Scientist: Which surface of the target does this minibinder cover?

Colleague: It covers several strands and neighboring loops of a lipocalin-like domain-containing protein from Dyadobacter. All the structures, and every effect of a mutation on binding, are computed rather than measured.

Scientist: The target sequence is: MKKLIFCCLVVLMGACKDDKKDPEPEADYAPSFVGVYETITVEGGVTSRYKWDITTETKNQLNIKYTKNTEITISGTKVTLNQEYPLVAVKTTAQDNFEINEKVNVTQSTGEALNVRVSGIGSRIVNTNGIPQINITLKSSEASTSLPDEEIYLEFKKK

The 83-residue starting binder is: MFNKELFSVEDVLNLHVAMAKQGFSKDDMEEALKKMNTPGKVELLENGLFKLTIYDDDDDNKYIFESYFDKYGVVIERTLKVN

A model of the two together, with the target as the first chain:
């Protein structure tokens, strides 16, 4: 019994020695971002509601169903525009960061789909109320126009 | 449009298309431009089309976007002029 246990322990301890200098398997940061995040902007009585539904199926990759609902009231009647940006190649780069850089066909509740490149670096924090939050400057460019790129800073709070 | 931070030219156009489909007037559409902080104008043409004009500037250029759409929300024509 002692010889068998000792031999097994020696083998186990030998296997656990410094050859564990092999790189640790890369961490999968994607699960920590999963969830629903929302934010709102208001300007001149126009409200835009932004929603990110973040999922993952692949290590260090996110899917973000990004929806933007823009609402205006004119003469007591509400007008809305709904837009969906299906982001499918978002890369997590660190525990608290991911990178968006992809072309997307934006579907809309009215009008034709848009062809847009969306880019930005998302940064996760826990805000002063203890709520997970993703801060990002989103940059958009549309290849079919000569307009300058758009940028918007958003703070997405986890729901 | 100078304040593109919140609304692209396409956002403005497509909101106005939605307004046309709901029977809003030219004057209502001009109010929407003001609320969106979008330099431009809306005209109702004799043939029944709306014409949305959006002005946008960068450091070097002045852009004039023109979009024509009907009361059913069908976009007929879009043009861009760079001054």
């Amino acid at each position: 019994m002692k010889k068998l246990i000792f031999c097994c322990l020696v083998v186990l301890m030998g296997a656990c020695k410094d050859d564990k200098k092999d790189p640790e398997p890369e961490a999968d940061y994607a699960p920590s971002f999963v969830g629903v995040y929302e934010t709102i902007t208001v300007e001149g009585g126009v409200t835009s509601r932004y929603k990110w539904d973040i999922t993952t199926e692949t290590k260090n990759q996110l899917n973000i169903k990004y929806t933007k609902n823009t609402e205006i009231t004119i003469s007591g009647t509400k007008v809305t525009l709904n837009q969906e940006y299906p982001l499918v190649a978002v890369k997590t780069t660190a525990q608290d960061n991911f990178e968006i850089n992809e072309k997307v066909n934006v579907t809309q509740s009215t009008g034709e789909a848009l062809n847009v490149r969306v880019s930005g670096i998302g940064s996760r924090i826990v805000n002063t109320n203890g709520i997970p939050q993703i801060n990002i400057t989103l940059k958009s460019s549309e290849a079919s126009t000569s307009l300058p790129d758009e940028e918007i800073y958003l703070e997405f709070k986890k729901k | 449009m100078f304040n593109k931070e919140l609304f692209s030219v396409e956002d403005v156009l497509n909101l106005h298309v939605a307004m046309a489909k709901q029977g809003f007037s030219k004057d209502d559409m001009e109010e929407a431009l003001k609320k969106m902080n979008t330099p431009g104008k809306v005209e109702l043409l004799e043939n029944g089309l709306f014409k949305l004009t959006i002005y946008d500037d960068d450091d070097d250029n002045k852009y004039i976007f023109e979009s024509y759409f009907d009361k059913y929300g069908v976009v007929i024509e879009r043009t861009l002029k760079v001054n």

What happens with N14Y in helix 1 and D28W in helix 2?

Colleague: Predicted binding is greatly reduced, so the starting design remains the incumbent, our best so far. Binder Asn14 originally touches target Leu81 and hydrogen-bonds to Gln108, while binder Asp28 rests against target Ile74. The aromatic replacements may be too bulky, but this candidate cannot be placed reliably.

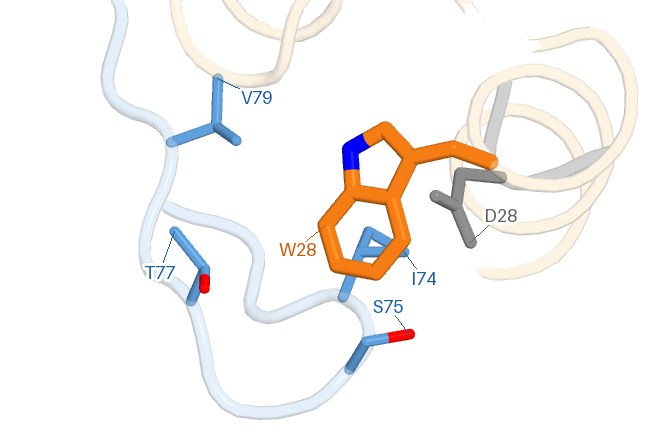
D28W is overlaid on the earlier pose near target Ile74 and Ser75, with the old side chain gray, the new one orange and target residues blue. Here and below, any dashes link polar atoms that lie close in one sampled model; the text counts only contacts that most of the models share.

Scientist: What about K35Q, in helix 2?

Colleague: It is predicted to boost binding greatly and becomes the incumbent. Binder Gln35 keeps lysine's contact with target Ile72 and its hydrogen bond to the Thr73 backbone, but leaves Ile74. Elsewhere, the backbones of binder Glu5 and Leu6 gain hydrogen bonds to target Glu43. Better seating of that loop may matter, since the local contacts hardly explain the gain.

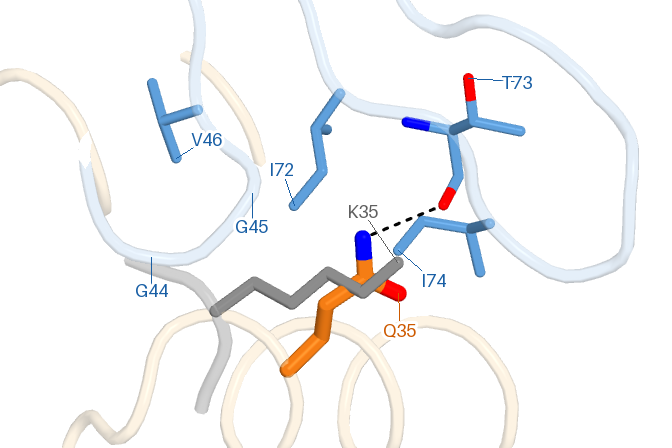
K35Q is shown beside target Ile72, Thr73 and Ile74.

Scientist: And D11E, in helix 1?

Colleague: That mutation is computed to be unfavorable. Either acid forms a salt bridge with target Lys68, but despite some added packing elsewhere, binder Glu5 and Leu6 lose their bonds to target Glu43. The extra methylene perhaps nudges the binder out of position.

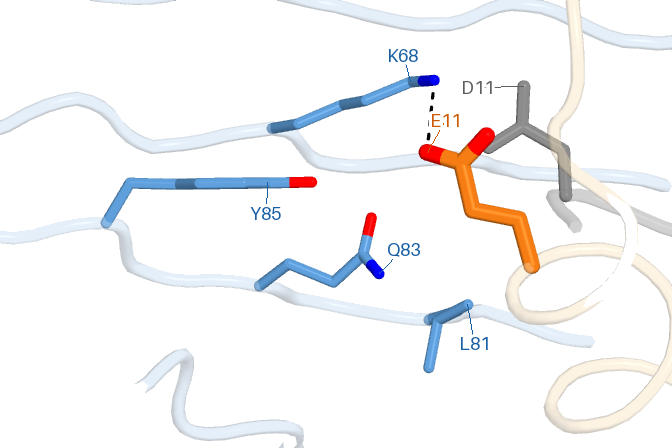
D11E is shown with target Lys68, Leu81 and Gln83.

Scientist: How do E5K and F7L fare in the N-terminal loop?

Colleague: Predicted binding is improved, and both are carried forward. Binder Leu7 touches target Val46 as phenylalanine does, and trades packing against Glu43 for a backbone hydrogen bond to it. Binder Lys5 only grazes that glutamate, losing the bond Glu5 makes. The smaller leucine may let the backbone settle closer, though neither mutation is tested alone.

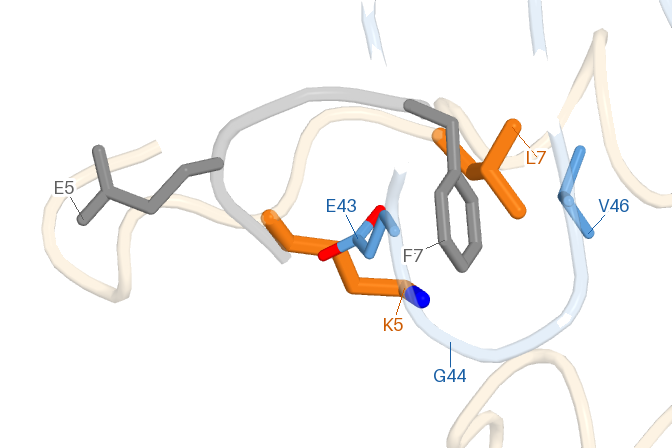
F7L and E5K appear near target Glu43, Gly44 and Val46.

Scientist: What do N14Q and A18L do in helix 1?

Colleague: They are predicted to stabilize the complex, giving a new incumbent. Binder Gln14 stays against target Leu81 and exchanges a hydrogen bond to Gln108 for bonds to Thr110 and Glu112. Where binder Ala18 scarcely reaches the target, leucine nestles against its Val79, Leu81 and Thr110. Longer polar reach and better hydrophobic filling could both contribute.

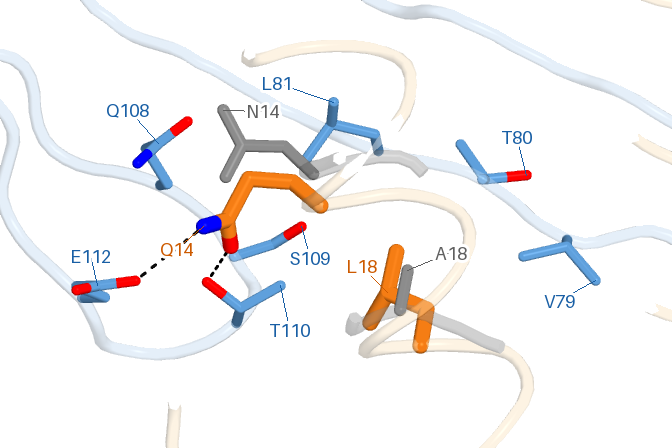
N14Q and A18L are shown with target Val79, Leu81, Thr110 and Glu112.

Scientist: What of L15I, in the same helix?

Colleague: Predicted binding is essentially unchanged, so the incumbent keeps Leu15. Isoleucine retains the contact with target Leu81 and adds Thr70, suggesting that either hydrophobic shape fits.

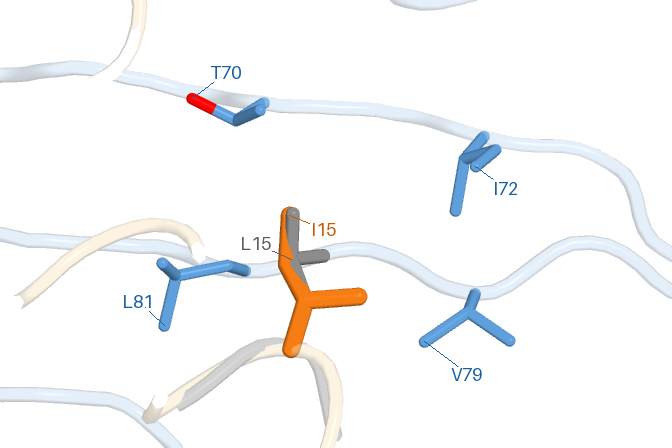
L15I appears beside target Thr70 and Leu81.

Scientist: How does D11W compare?

Colleague: It is predicted to diminish binding sharply. Binder Asp11 has a salt bridge with target Lys68 and a hydrogen bond to Gln83. Tryptophan lies against both, and Leu81, but cannot pair with the charge. Binder backbone bonds to target Glu43 and Glu150 also disappear, so its bulk may disturb the neighboring segment.

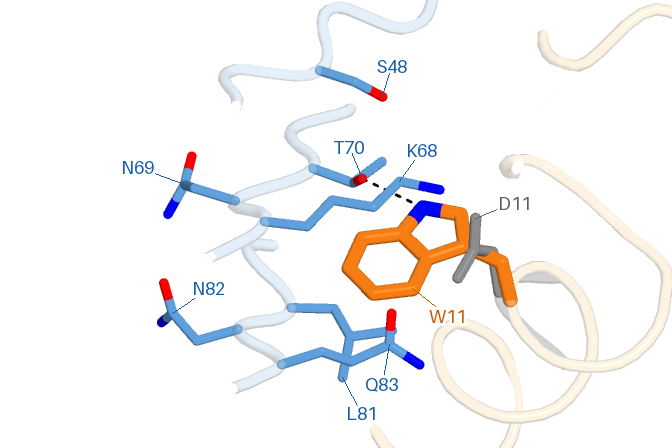
D11W is shown among target Lys68, Leu81 and Gln83.

Scientist: Suppose V9A in helix 1 accompanies R78Q in strand 4?

Colleague: The pair is computed to be unfavorable. Alanine loses binder Val9's packing against target Pro148 and its backbone bond to Glu150. Glutamine makes no lasting contact, whereas binder Arg78 forms a salt bridge with target Glu112 and touches Leu147. Either loss could be responsible.

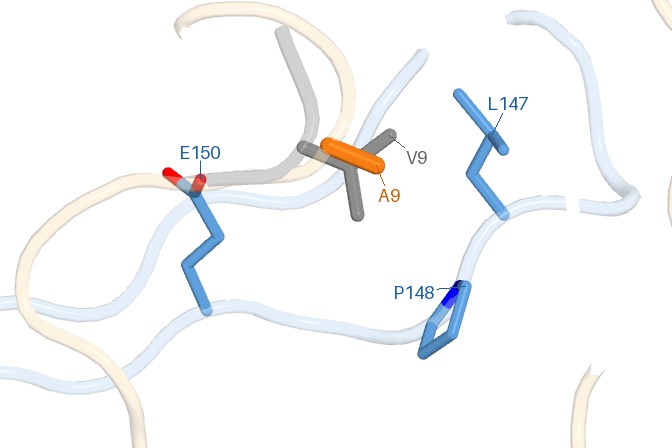
V9A appears near target Leu147, Pro148 and Glu150.

Scientist: And L18S with R78Q?

Colleague: This candidate is predicted to destabilize the complex severely. The binder shifts, and its Ser18 merely brushes target Val46, abandoning Val79, Leu81 and Thr110. Binder Gln78 again lacks a steady partner. The steeper drop than in the previous candidate suggests that a small polar residue suits position 18 poorly, although serine is not tested alone.

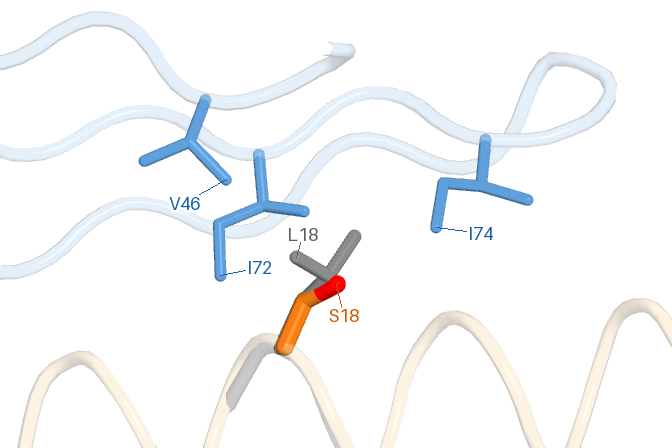
L18S is shown near target Val46, Ile72 and Ile74, with the old binder overlaid on the new pose.

Scientist: What follows from Q14N with the loop mutation N37K?

Colleague: Predicted binding is reduced. Binder Asn14 hydrogen-bonds to target Gln108 instead of Thr110 and Glu112, while binder Lys37 turns a glancing contact with target Gly44 into packing. Binder Glu10 also loses its bond to target Gln108. This fits a preference for glutamine's reach, but the lysine may share the blame.

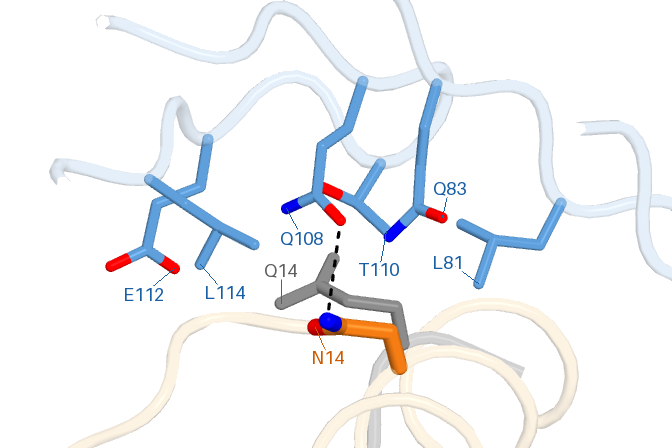
Q14N appears with target Gln108, Thr110 and Glu112.

Scientist: What does L7K do?

Colleague: It is computed to be highly unfavorable. The binder adopts a different pose, in which its Lys7 has no persistent partner. Leucine's contact with target Val46 and backbone bond to Glu43 are gone, plausibly because a charged side chain is a poor match for the nonpolar valine.

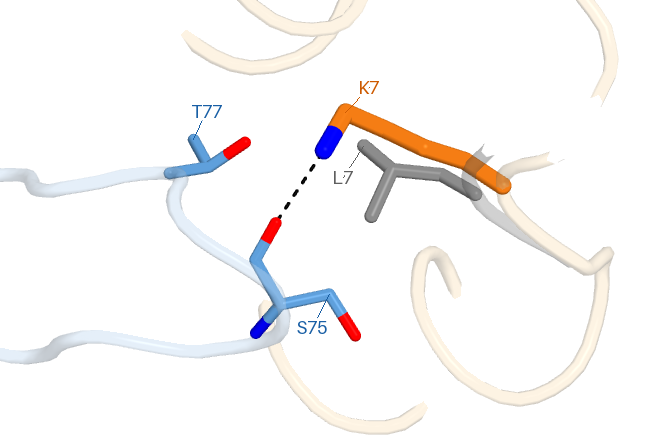
L7K is shown near target Ser75 and Thr77, with the old binder overlaid on the new pose.

Scientist: How about D11Q and M19Y, both in helix 1?

Colleague: Together they are predicted to diminish binding. Binder Tyr19 keeps methionine's contact with target Val79, adds Ile72 and Ile74, and hydrogen-bonds to the Ile72 backbone. Binder Gln11 bonds to target Thr70 but gives up the Lys68 salt bridge and Gln83 bond. Those losses, with the loop's lost bonds to target Glu43, may outweigh the added packing.

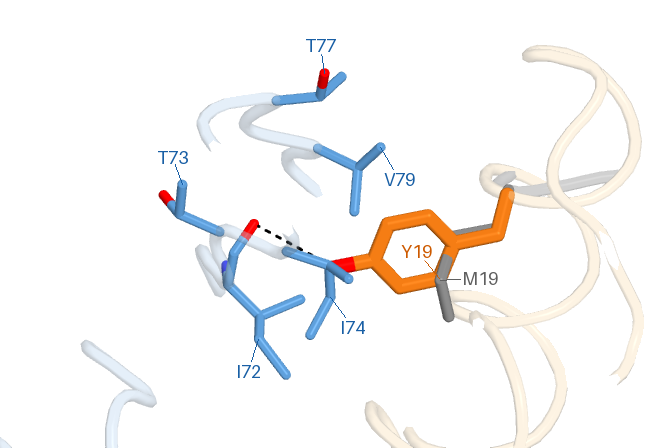
M19Y appears beside target Ile72, Ile74 and Val79.

Scientist: And D28F, in helix 2?

Colleague: Predicted binding is drastically reduced. The incumbent's Asp28 touches target Ile74 and hydrogen-bonds to Ser75, a bond the phenylalanine side chain cannot make. No trustworthy pose emerges, as with the candidate containing D28W, so a dislike of large aromatics here is only an inference.

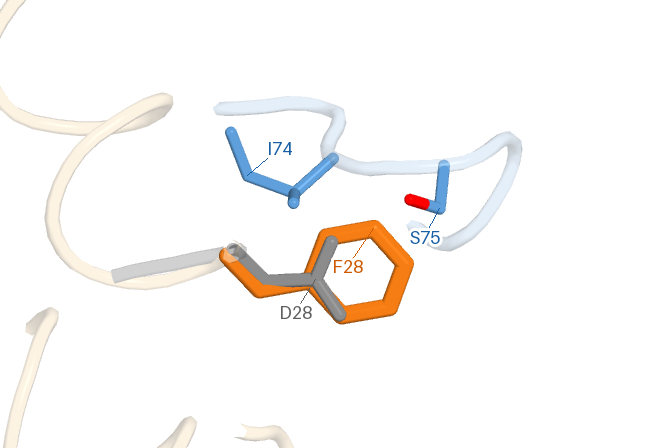
D28F is overlaid on the earlier pose beside target Ile74 and Ser75.

Scientist: What about Q35K and M36F in that helix?

Colleague: They are predicted to destabilize the complex. Binder Phe36 touches target Val46 and Ile72, just as methionine does. Binder Lys35 keeps the bond to target Thr73 but moves from Ile72 to Ile74 and loses a backbone-to-backbone bond with Gly45. The loop's bonds to target Glu43 vanish too. This agrees with the earlier preference for glutamine, though phenylalanine may contribute.

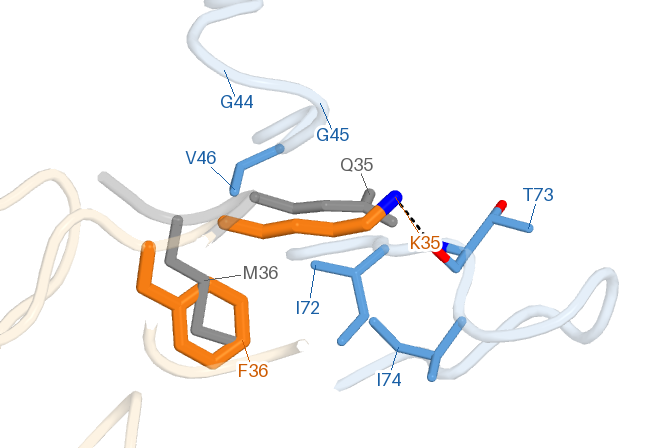
Q35K and M36F are shown with target Gly45, Val46, Ile72 and Ile74.

Scientist: How do E10K in helix 1 and R78H in strand 4 fare?

Colleague: The combination is computed to be unfavorable. Binder Glu10 bonds to target Gln108 but sits near the like-charged Glu112, whereas lysine pairs with target Glu150 and bonds to Tyr85. Binder His78 still touches target Leu147 but lacks arginine's salt bridge to Glu112, and binder Gln14 loses its bond to that same glutamate. Releasing it may cost more than the new charge pair returns.

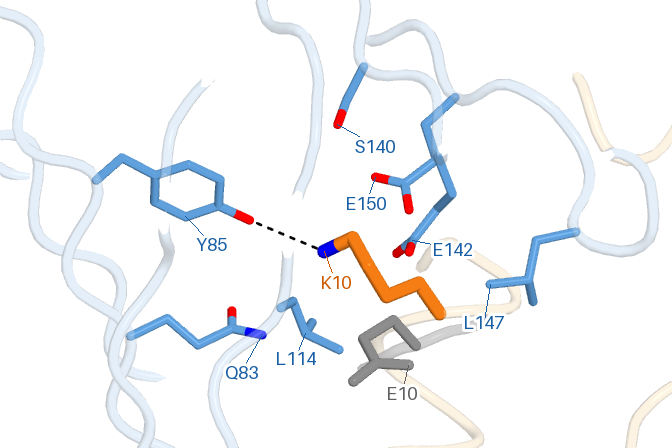
E10K appears with target Tyr85, Leu114 and Glu150.

Scientist: Which candidate ranks best overall?

Colleague: The incumbent carrying E5K, F7L, N14Q, A18L and K35Q does, with a confidently modelled interface and predicted binding far better than the start's.

Its sequence is: MFNKKLLSVEDVLQLHVLMAKQGFSKDDMEEALKQMNTPGKVELLENGLFKLTIYDDDDDNKYIFESYFDKYGVVIERTLKVN

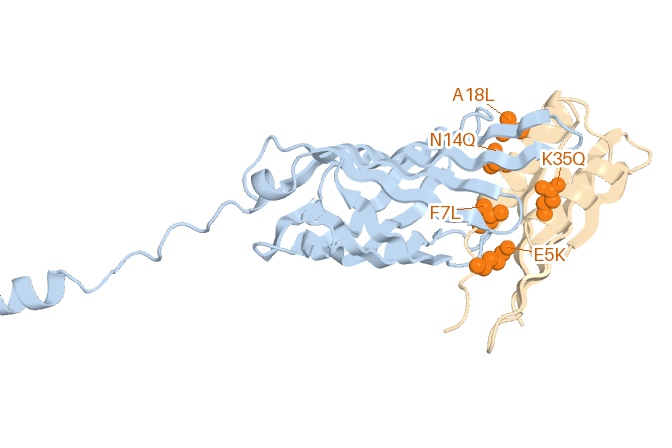
The whole final complex shows the target in pale blue and the binder in pale orange, with side chains that differ from the start as orange spheres.

Scientist: What does this target want from a binder?

Colleague: The predictions favor aliphatic side chains on its nonpolar patches: binder Leu7 against target Val46, binder Leu18 against target Val79 and Leu81, and leucine or isoleucine at binder position 15. Among polar residues, they favor binder Asp11 paired with target Lys68, binder Asp28 beside target Ser75, and binder Gln35 along target Ile72 and Thr73. Binder Gln14 and Arg78 at target Glu112, and binder Val9 at target Pro148, also appear useful, though that evidence comes from paired mutations.

They disfavor aromatics at binder positions 11 and 28, a longer acid at 11, lysine at 7 or 35, and probably serine at 18. Many weaker candidates also lose the backbone hydrogen bonds between the binder's N-terminal loop and target Glu43, so added packing looks most promising when that loop stays seated.